Predicted effects of interface mutations in a 71-residue minibinder against D-ribose pyranase

The target was D-ribose pyranase from Clostridiaceae; the sequence modelled may be one domain of the protein. Every structure and every outcome below is a computer model's view of the interface, not a laboratory result, and whether any of these designs binds is unknown.

Target sequence: MKKIGILNNEISHVISKMGHTDSLAIGDCGLPIPEETKRIDLALIKNIPTFMDTLKSVMMELQVEEVQIANETQDLSSELFKEIKKQLGHAKITFISHEELKNNLKHCKAVIRTGEQTPYANIILKSGVVF

Starting binder sequence: HPLSPRTQAIAELYQRLRRRREALDGSEAGRRERQRIERQIALVIIAAAYKDDQGEPPPPELLALLAAINQ

The two are predicted to dock like this:
């Protein structure tokens, strides 16, 4: 019987090492990623993969208790924000400025770059406990 | 520099899976198929990290999916 692993490479490796409160970011194709932060580049071409499909895939493996989302995502990419909110369920949302979100990337275990073209399509996922 | 055949196949598979998901209805069969497609999309997204110029072989699960979809 063959088992399809959802995340069995770099992403699965990062998630397997994350403890409670560790964070992982997912961003659009234009998000500047600090040179000292692990970059997982999934972008193939424009909009492939999308931010939402990447978020869904990561959340199949990662228990998320809290997220950080830019105010600009809520205000300027509101249709995307509605999709994000639907995906997050009960996770706590903390809104920060886009500049503060970029400054926080250096604290993430990795930043996943997508092919997403929508501006402000970025999220920081904070790991919860798995019971 | 043109896209490698592997990259083109992965991108095309991704878009095909997304179109299939868009076409599903809300029936019980449609919901089960959506779950299956979401798992396939996740596998394809992971495969986006396997670029031809890195020399890494694709995961066996991706190869099986590509073979099944092309039938």
């Amino acid at each position: 019987m063959k088992k399809i692993g959802i995340l069995n490479n770099e992403i699965s490796h990062v998630i397997s090492k994350m403890g409670h409160t560790d964070s992982l970011a997912i961003g659009d194709c234009g998000l500047p990623i600090p040179e000292e932060t692990k970059r997982i580049d999934l972008a193939l071409i424009k909009n492939i993969p999308t931010f939402m499909d990447t978020l869904k895939s990561v959340m199949m493996e990662l228990q998320v208790e809290e997220v950080q989302i830019a105010n600009e995502t809520q205000d300027l990419s509101s249709e995307l924000f509605k999709e994000i909110k639907k995906q997050l369920g009960h996770a706590k949302i903390t809104f920060i400025s886009h500049e503060e979100l970029k400054n926080n990337l250096k604290h993430c275990k990795a930043v996943i770059r997508t092919g997403e073209q929508t501006p402000y399509a970025n999220i920081i996922l904070k790991s919860g406990v798995v019971f | 520099h043109p896209l490698s055949p592997r990259t083109q196949a992965i991108a095309e598979l991704y878009q095909r899976l997304r179109r299939r998901r868009e076409a599903l209805d809300g029936s019980e069969a449609g919901r089960r198929e959506r779950q299956r497609i979401e798992r396939q999309i996740a596998l394809v997204i992971i495969a986006a990290a396997y670029k031809d110029d890195q020399g890494e072989p694709p995961p066996p699960e991706l190869l099986a999916l590509l073979a099944a979809i092309n039938q």

The starting design was modelled with two of its helices against the target. Helix 1 faced target loop residues Leu44, Ile45, Ile48, Pro49 and Thr50, and reached Asp53 on a target helix. There, binder Tyr14 packed on Ile48, Pro49 and Asp53 and hydrogen-bonded to Thr50 and Asp53, while binder Arg18 and Arg21 formed salt bridges with Asp53. Helix 2 ran along the same target helix: binder Glu38 paired with Lys56, binder Ala42 packed on Ser57 and Met60, and binder Ile46 sat against Ile6, Leu7 and Asn9. Each variant below was compared with the reference, meaning the best-ranked design up to that point.

Variant 1. The mutations were Ala11→Val in helix 1 and Ile46→Gln in helix 2. Together they were predicted likely to be beneficial for binding the target, by a plain margin. Ala11 had only grazed the target, whereas Val11 packed on target Leu44 and Ile48. Ile46 had packed on target Ile6, Leu7 and Asn9; Gln46 kept only Leu7 but gained a hydrogen bond to target Glu61. A plausible reason is that a larger nonpolar side chain suited the greasy loop while a polar one suited Glu61, though the two effects were not separated. Both mutations were carried forward into the reference.

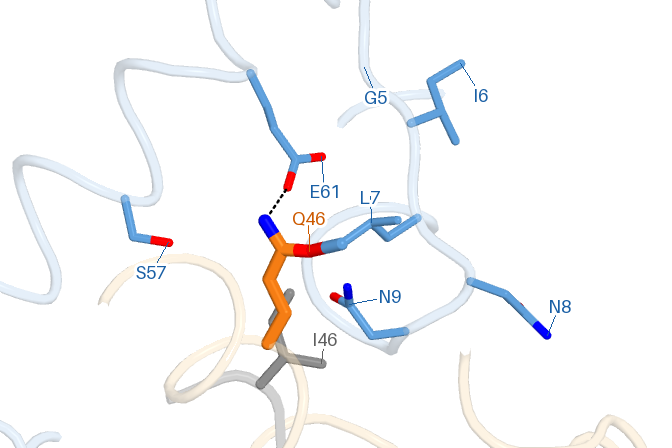
Close-up of Ile46→Gln, with the old side chain gray, the new one orange, and target residues including Leu7, Asn9, Ser57 and Glu61 blue. Throughout, dashed lines are the polar contacts of just the one model drawn; some don't hold up in repeat predictions, and the text doesn't count them.

Variant 2. Tyr14→Leu in helix 1 was combined with Ala49→Trp near the end of helix 2. With both in place, binding would probably be badly compromised, according to the prediction. Tyr14 had packed on target Ile48, Pro49 and Asp53 and hydrogen-bonded to Thr50 and Asp53; Leu14 kept only the packing on Ile48. Ala49 had packed on target Asn9 and Ile11 and shared a backbone hydrogen bond with Glu10, all replaced by Trp49 packing on Asp41 and Leu42. The salt bridge from binder Arg18 to Asp53 also disappeared. Leucine cannot hydrogen-bond through its side chain, which may account for part of the loss. The reference was unchanged.

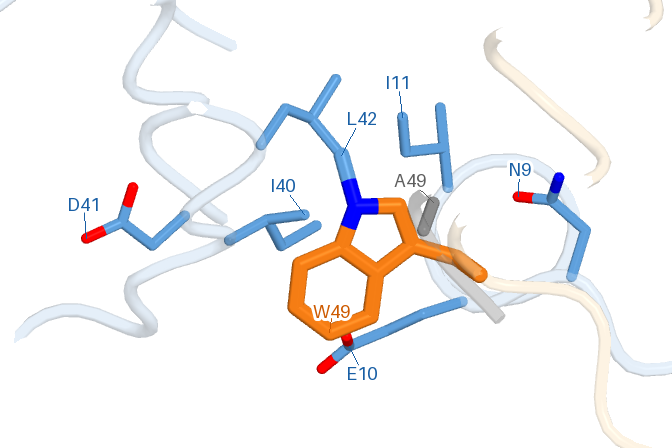
Close-up of Ala49→Trp, with target residues including Asn9, Glu10, Asp41 and Leu42.

Variant 3. Gln46→Tyr and Ala48→Phe placed two aromatic residues on helix 2. Predicted verdict: neutral, about level with the reference. Tyr46 kept the hydrogen bond to target Glu61, added one to the backbone of Ser57, and packed on Leu7, Asn9, Ile11, Ser57 and Glu61. Phe48 packed on target Leu42, Leu44, Ile48 and Pro49, where Ala48 had made only slight contact. Against this, binder Leu3 lost Ile45, Val11 lost Leu44 and Ala49 lost Asn9. The new contacts may have been offset by those losses. Neither mutation was kept.

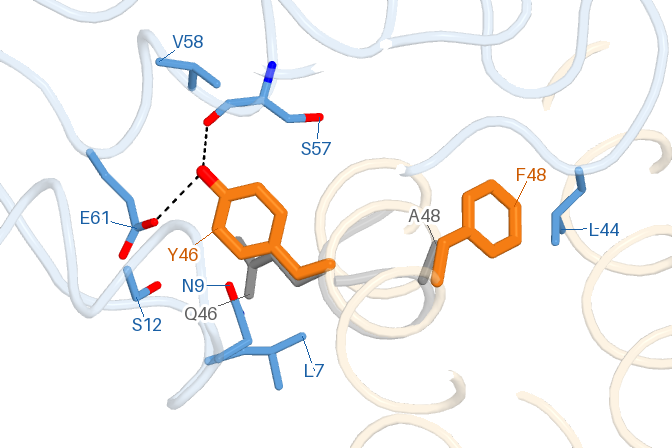
Close-up of Gln46→Tyr and Ala48→Phe, with target residues including Leu7, Asn9, Leu44, Ser57 and Glu61.

Variant 4. Ile10→Tyr in helix 1 and Leu43→Asp in helix 2 were introduced into the reference. Toward the target, the result was predicted to be much the weaker binder. In the reference, Ile10 packed on target Leu44, and Leu43 came only lightly against target Leu7. The model did not settle on a reliable placement for the variant, so no new contacts could be read. Putting a charged residue near nonpolar Leu7 may have been unfavorable, but the contacts cannot show which mutation mattered. The reference stood.

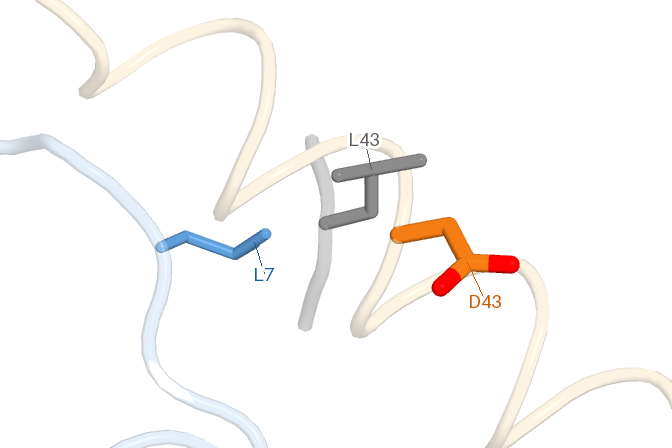
Close-up of Leu43→Asp, with the variant laid onto the earlier design's pose and target Leu7 drawn.

Variant 5. Ile45→Ser and Ala48→Tyr both fell on helix 2. The pair was predicted likely to be strongly detrimental to binding the target. Binder Ile45 had packed on target Pro49, Asp53 and Ser57. In the variant the binder moved to a different place: Ser45 lay only near target Tyr120, while Tyr48 packed on Asn71, Glu72, Asp75 and Leu76 and hydrogen-bonded to Asp75 and to the backbone of Asn71. Serine is small and polar, so the loss of nonpolar packing from Ile45 may have helped release the original pose. The reference was again unchanged.

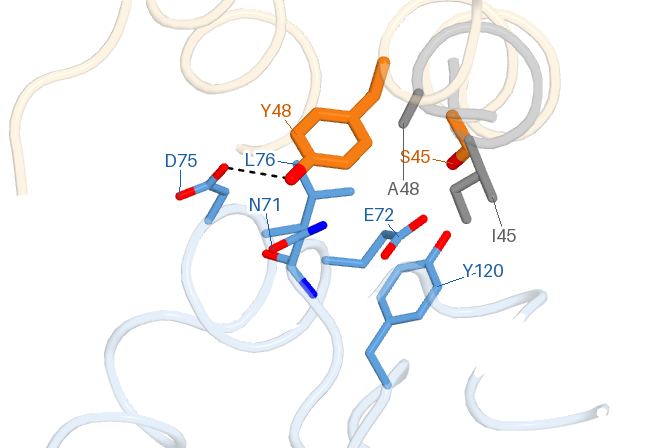
Close-up of Ile45→Ser and Ala48→Tyr, with the old binder laid onto the new pose and target residues Asn71, Glu72, Asp75, Leu76 and Tyr120 drawn.

Variant 6. Gln15→Glu in helix 1 was paired with Leu65→Gln in helix 3. Binding would probably be much improved by the pair, according to the prediction. Position 15 packed on target Ile48 both before and after, and position 65 had no steady target contact in either design. Elsewhere, Val11 gained packing on target Ile45, Gln46 gained a hydrogen bond to Asn9, and Ala48 gained packing on Leu42, while Ala49 lost its contacts with Asn9 and Glu10 and binder Ile45 lost Ser57. These modest exchanges do not explain so large a gain. Both mutations entered the reference.

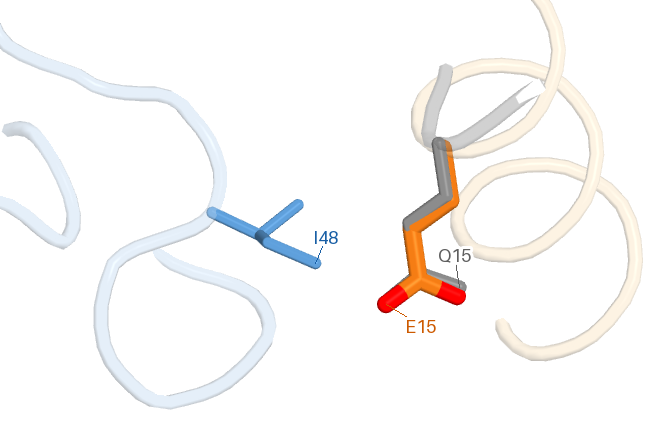
Close-up of Gln15→Glu, with target Ile48.

Variant 7. Tyr14→Leu was tried again, now with Arg18→Lys on the same helix. Predicted verdict: a plain loss. Lys18 retained the salt bridge with target Asp53, as expected of another positively charged side chain. Leu14, however, only skimmed target Ile48 and Pro49 and made none of Tyr14's hydrogen bonds to Thr50 and Asp53. The missing polar contacts of tyrosine are the likelier cause, although the mutations were not tested apart. The reference kept Tyr14 and Arg18.

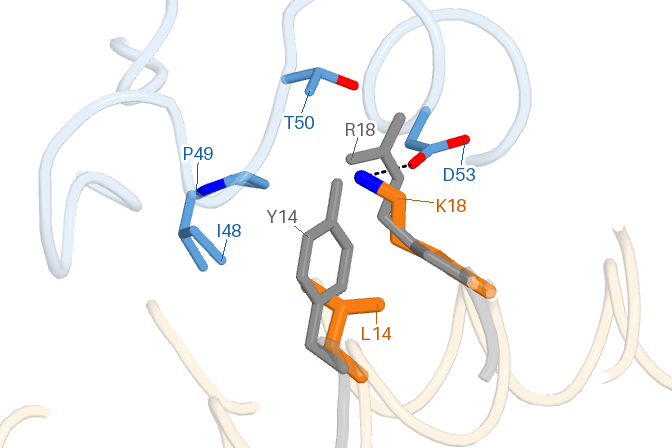
Close-up of Tyr14→Leu and Arg18→Lys, with target residues Ile48, Pro49, Thr50 and Asp53.

Variant 8. Glu38→Leu in helix 2 and Tyr50→Asn in the following loop were built into the reference. Toward the target, this was predicted to be by far the weaker binder. Glu38 had formed a salt bridge with target Lys56, though it also lay near the like charge of Asp53; Leu38 merely packed on Lys56. Tyr50 had packed on target Asn9 and hydrogen-bonded to the backbone of Glu10, and Asn50 made no steady contact. The Arg18 salt bridge with Asp53 was lost as well. Removing a negative charge beside a lysine may have contributed. Neither mutation was retained.

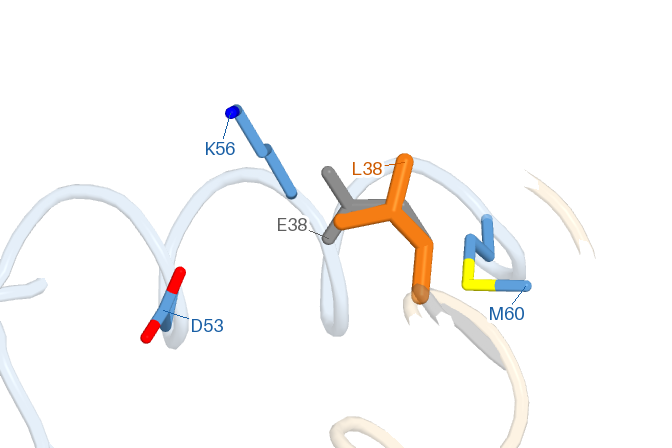
Close-up of Glu38→Leu, with target residues Asp53, Lys56 and Met60.

Variant 9. Val11→Ala and Gln46→Ile reversed the two mutations of variant 1 in the newer background. The change was predicted likely to be detrimental to binding the target, by a plain margin. Val11 had packed on target Leu44, Ile45 and Ile48, and Ala11 retained only Ile48. Gln46 had hydrogen-bonded to target Asn9 and Glu61, and Ile46 kept just the packing on Asn9. Tyr50 also lost its hydrogen bond to the Glu10 backbone. A smaller side chain at 11 and a nonpolar one at 46 both plausibly cost contacts. Val11 and Gln46 remained in the reference.

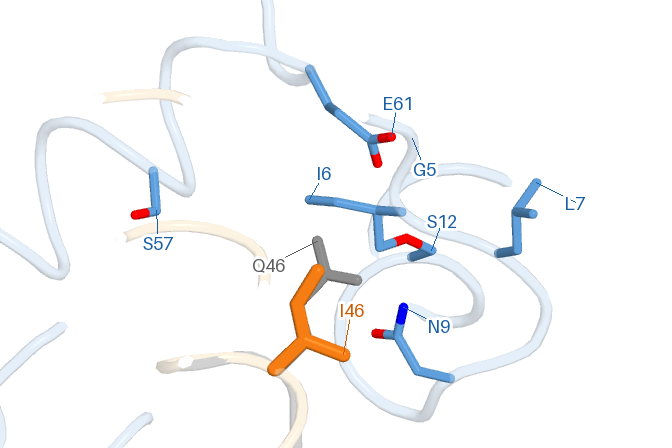
Close-up of Gln46→Ile, with target residues including Leu7, Asn9, Ser57 and Glu61.

Variant 10. Arg18→Gln in helix 1 was combined with Glu61→Asp in helix 3 of the binder. Binding would probably be left about where it was, according to the prediction. Arg18 had formed a salt bridge with target Asp53; Gln18 only brushed Ile48, Thr50 and Asp53. Binder position 61 had no steady target contact before or after. Val11 lost Ile48 and Tyr14 lost its side-chain hydrogen bond to Thr50, while binder Lys51 gained a salt bridge with target Asp41. Since binder Arg21 also paired with Asp53, the Arg18 charge may have been partly redundant. The reference was not altered.

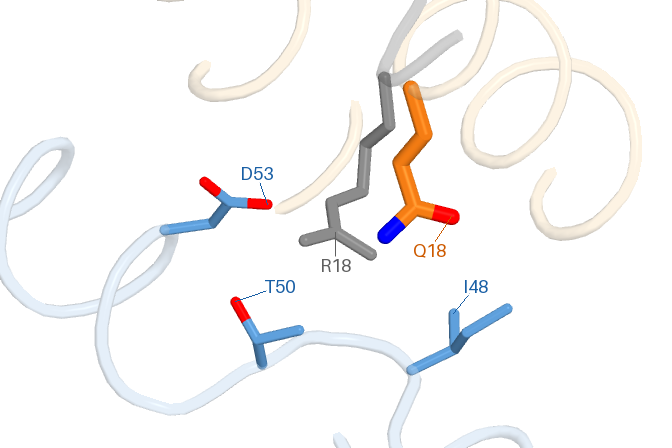
Close-up of Arg18→Gln, with target residues Ile48, Thr50 and Asp53.

Variant 11. Arg39→Val in helix 2 and Gln65→Tyr in helix 3 were tested together. Predicted verdict: a large loss. In the reference, Arg39 had only a slight contact with target Met60, and Gln65 had none that was steady. The variant gave no dependable placement on the target, so its contacts could not be compared. With so little contact at either position beforehand, the interface offers no clear reason for the result. Both original residues were kept.

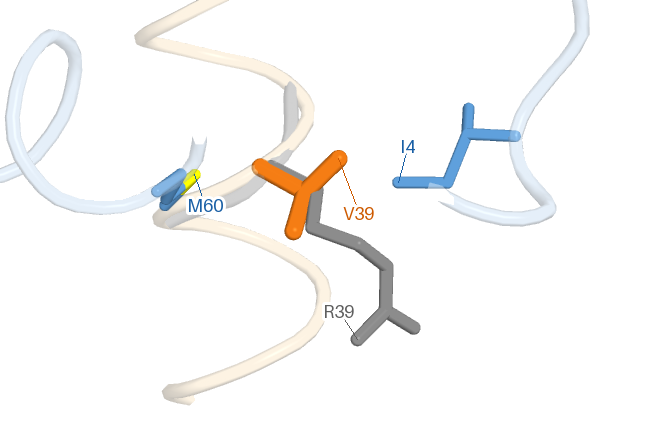
Close-up of Arg39→Val, with the variant laid onto the earlier design's pose and target residues Ile4 and Met60 drawn.

Variant 12. Tyr14→Ser and Gln46→Ser shortened one side chain on each of the two main helices. Toward the target, the variant was predicted to be plainly the weaker binder. Ser14 scarcely reached target Ile48 and lost the tyrosine's hydrogen bonds to Thr50 and Asp53. Ser46 packed on target Leu7 and hydrogen-bonded to the backbone of Asn8, but gave up Asn9 and Glu61. Binder Lys51 gained contacts with Asp41 and Leu42, whereas Ile10 lost Leu44 and Tyr50 lost the Glu10 backbone. Serine is probably too small to replace either side chain's reach. The reference was unchanged.

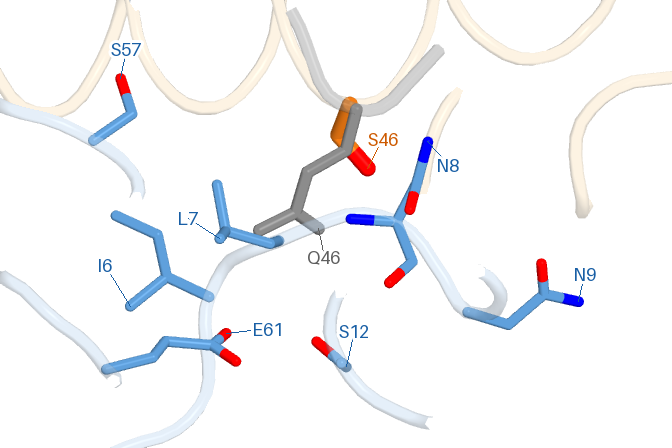
Close-up of Gln46→Ser, with target residues including Leu7, Asn8, Asn9 and Glu61.

Variant 13. Thr7→Phe in helix 1 accompanied Glu38→His in helix 2. The pair was predicted likely to be detrimental to binding the target, by a plain margin. Position 7 packed on target Leu44 with either residue. Glu38's salt bridge with target Lys56 was gone, and His38 packed on Lys56 and Met60 instead. Histidine lacks the negative charge that pairs with lysine, which may explain the decline, although a contribution from Phe7 cannot be excluded. Thr7 and Glu38 stayed.

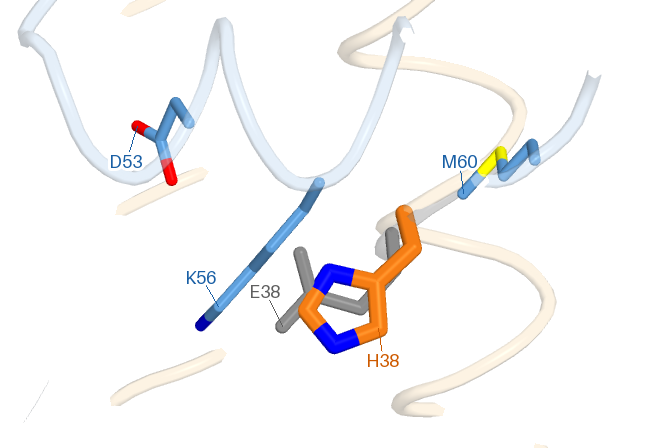
Close-up of Glu38→His, with target residues Asp53, Lys56 and Met60.

Variant 14. Gln46→Arg in helix 2 was joined by Pro59→Arg in a binder loop. Binding would probably be severely compromised, according to the prediction. Arg46 formed a salt bridge with target Glu61 and hydrogen-bonded to the backbone of Ser57, but lost Asn9. Pro59's faint contact with target Asn8 vanished. Binder Ile45 gained Ser57 and Ala49 gained Ile11, while Ile10 lost Leu44, Val11 lost Ile45 and Ala48 lost Leu42. The lost packing along the loop may have mattered, but the contacts do not account for the size of the drop. The reference kept Gln46 and Pro59.

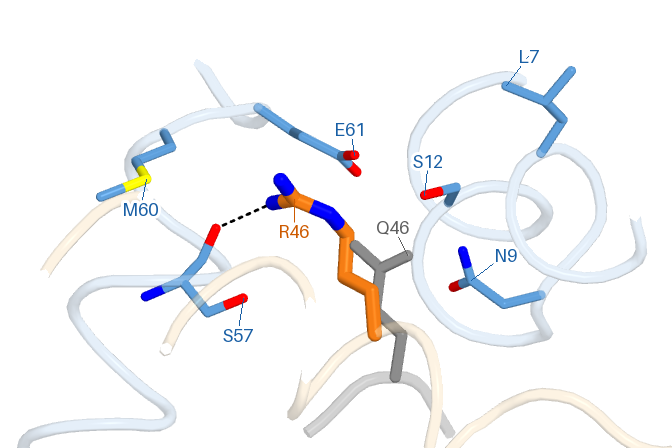
Close-up of Gln46→Arg, with target residues including Asn9, Ser57, Met60 and Glu61.

Variant 15. Ile10→Ser and Arg21→His both lay on helix 1. Predicted verdict: neutral, with no clear change from the reference. Ile10 had packed on target Leu44, and Ser10 only touched its edge. Arg21 had a salt bridge with target Asp53 but also sat near the like charge of Lys56; His21 made no steady contact. Binder Ile45 gained Ser57, and Val11 lost Ile48. Relief of the repulsion from Lys56 may have balanced the lost attraction to Asp53. Neither mutation was carried forward.

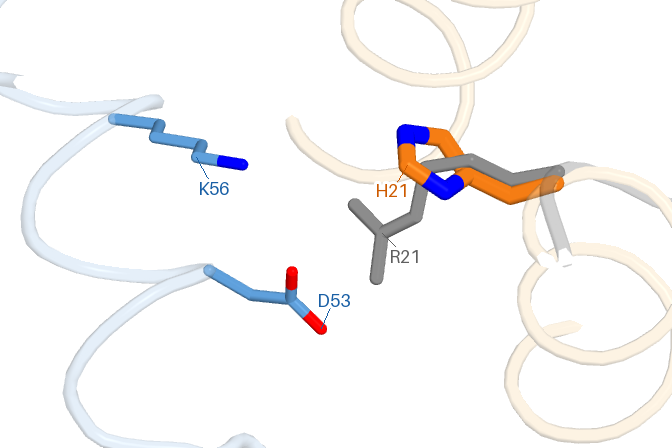
Close-up of Arg21→His, with target residues Asp53 and Lys56.

Variant 16. Ile10→Leu in helix 1 and Pro57→Thr in a binder loop were added to the reference. Toward the target, the product was predicted to be the stronger binder, by a plain margin. Leu10 packed on target Leu44 just as Ile10 had, and position 57 had no steady target contact before or after. The only listed gain was binder Ile45 packing on Ser57. Leucine preserved the nonpolar character needed beside Leu44, but the contacts do not explain the improvement. Both mutations were accepted.

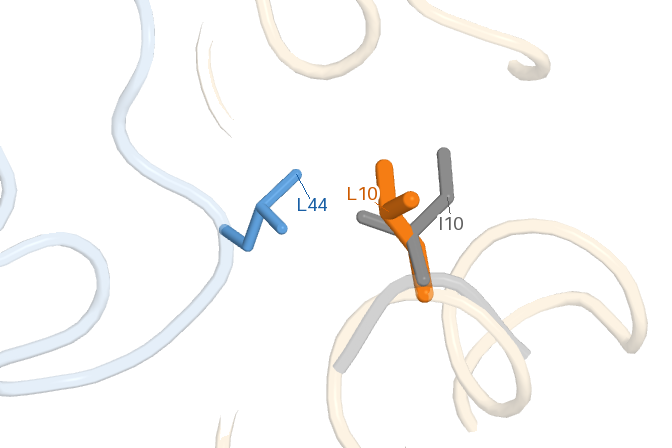
Close-up of Ile10→Leu, with target Leu44.

This last variant was the best design overall, predicted to be far better than the start. It carried Ile10→Leu, Ala11→Val, Gln15→Glu, Ile46→Gln, Pro57→Thr and Leu65→Gln.

Final binder sequence: HPLSPRTQALVELYERLRRRREALDGSEAGRRERQRIERQIALVIQAAAYKDDQGETPPPELLAQLAAINQ

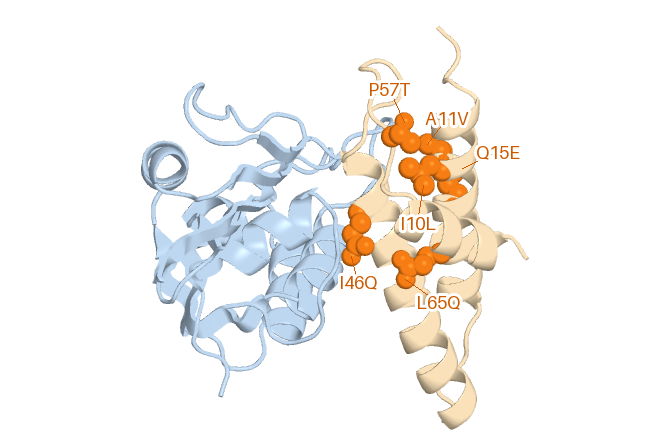
The whole final complex, with the target pale blue, the binder pale orange, and the side chains that differ from the start shown as orange spheres.

What the target wants from a binder, as far as these predictions go, is a nonpolar face on helix 1 bordered by well-placed polar groups. Toward Leu44, Ile45 and Ile48, the predictions favor leucine at binder position 10 and valine at 11, although serine at 10 was tolerated in one pair. Tyrosine at 14 appears central, since it joins packing on Ile48 and Pro49 to hydrogen bonds with Thr50 and Asp53; every variant that replaced it fell, always with a second mutation present. Asp53 favors a positive charge nearby, but neither Arg18 nor Arg21 looked indispensable when the other remained.

On helix 2, the predictions favor glutamate at 38 to pair with Lys56, as both uncharged replacements came with losses. They favor isoleucine at 45 for packing on Pro49 and Asp53, and glutamine at 46 to reach Asn9 and Glu61. Tyrosine at 46 was tolerated alongside Phe48, whereas isoleucine, serine and arginine there all belonged to weaker pairs. In the loop, Tyr50 is best kept for Asn9 and the Glu10 backbone. Changes to avoid include small or purely nonpolar residues at 14, loss of the negative charge at 38, and the assumption that a new salt bridge or aromatic contact must help. Because the mutations were made in pairs, these preferences remain provisional, and the benefits seen with changes at 15, 57 and 65 are not explained by contacts.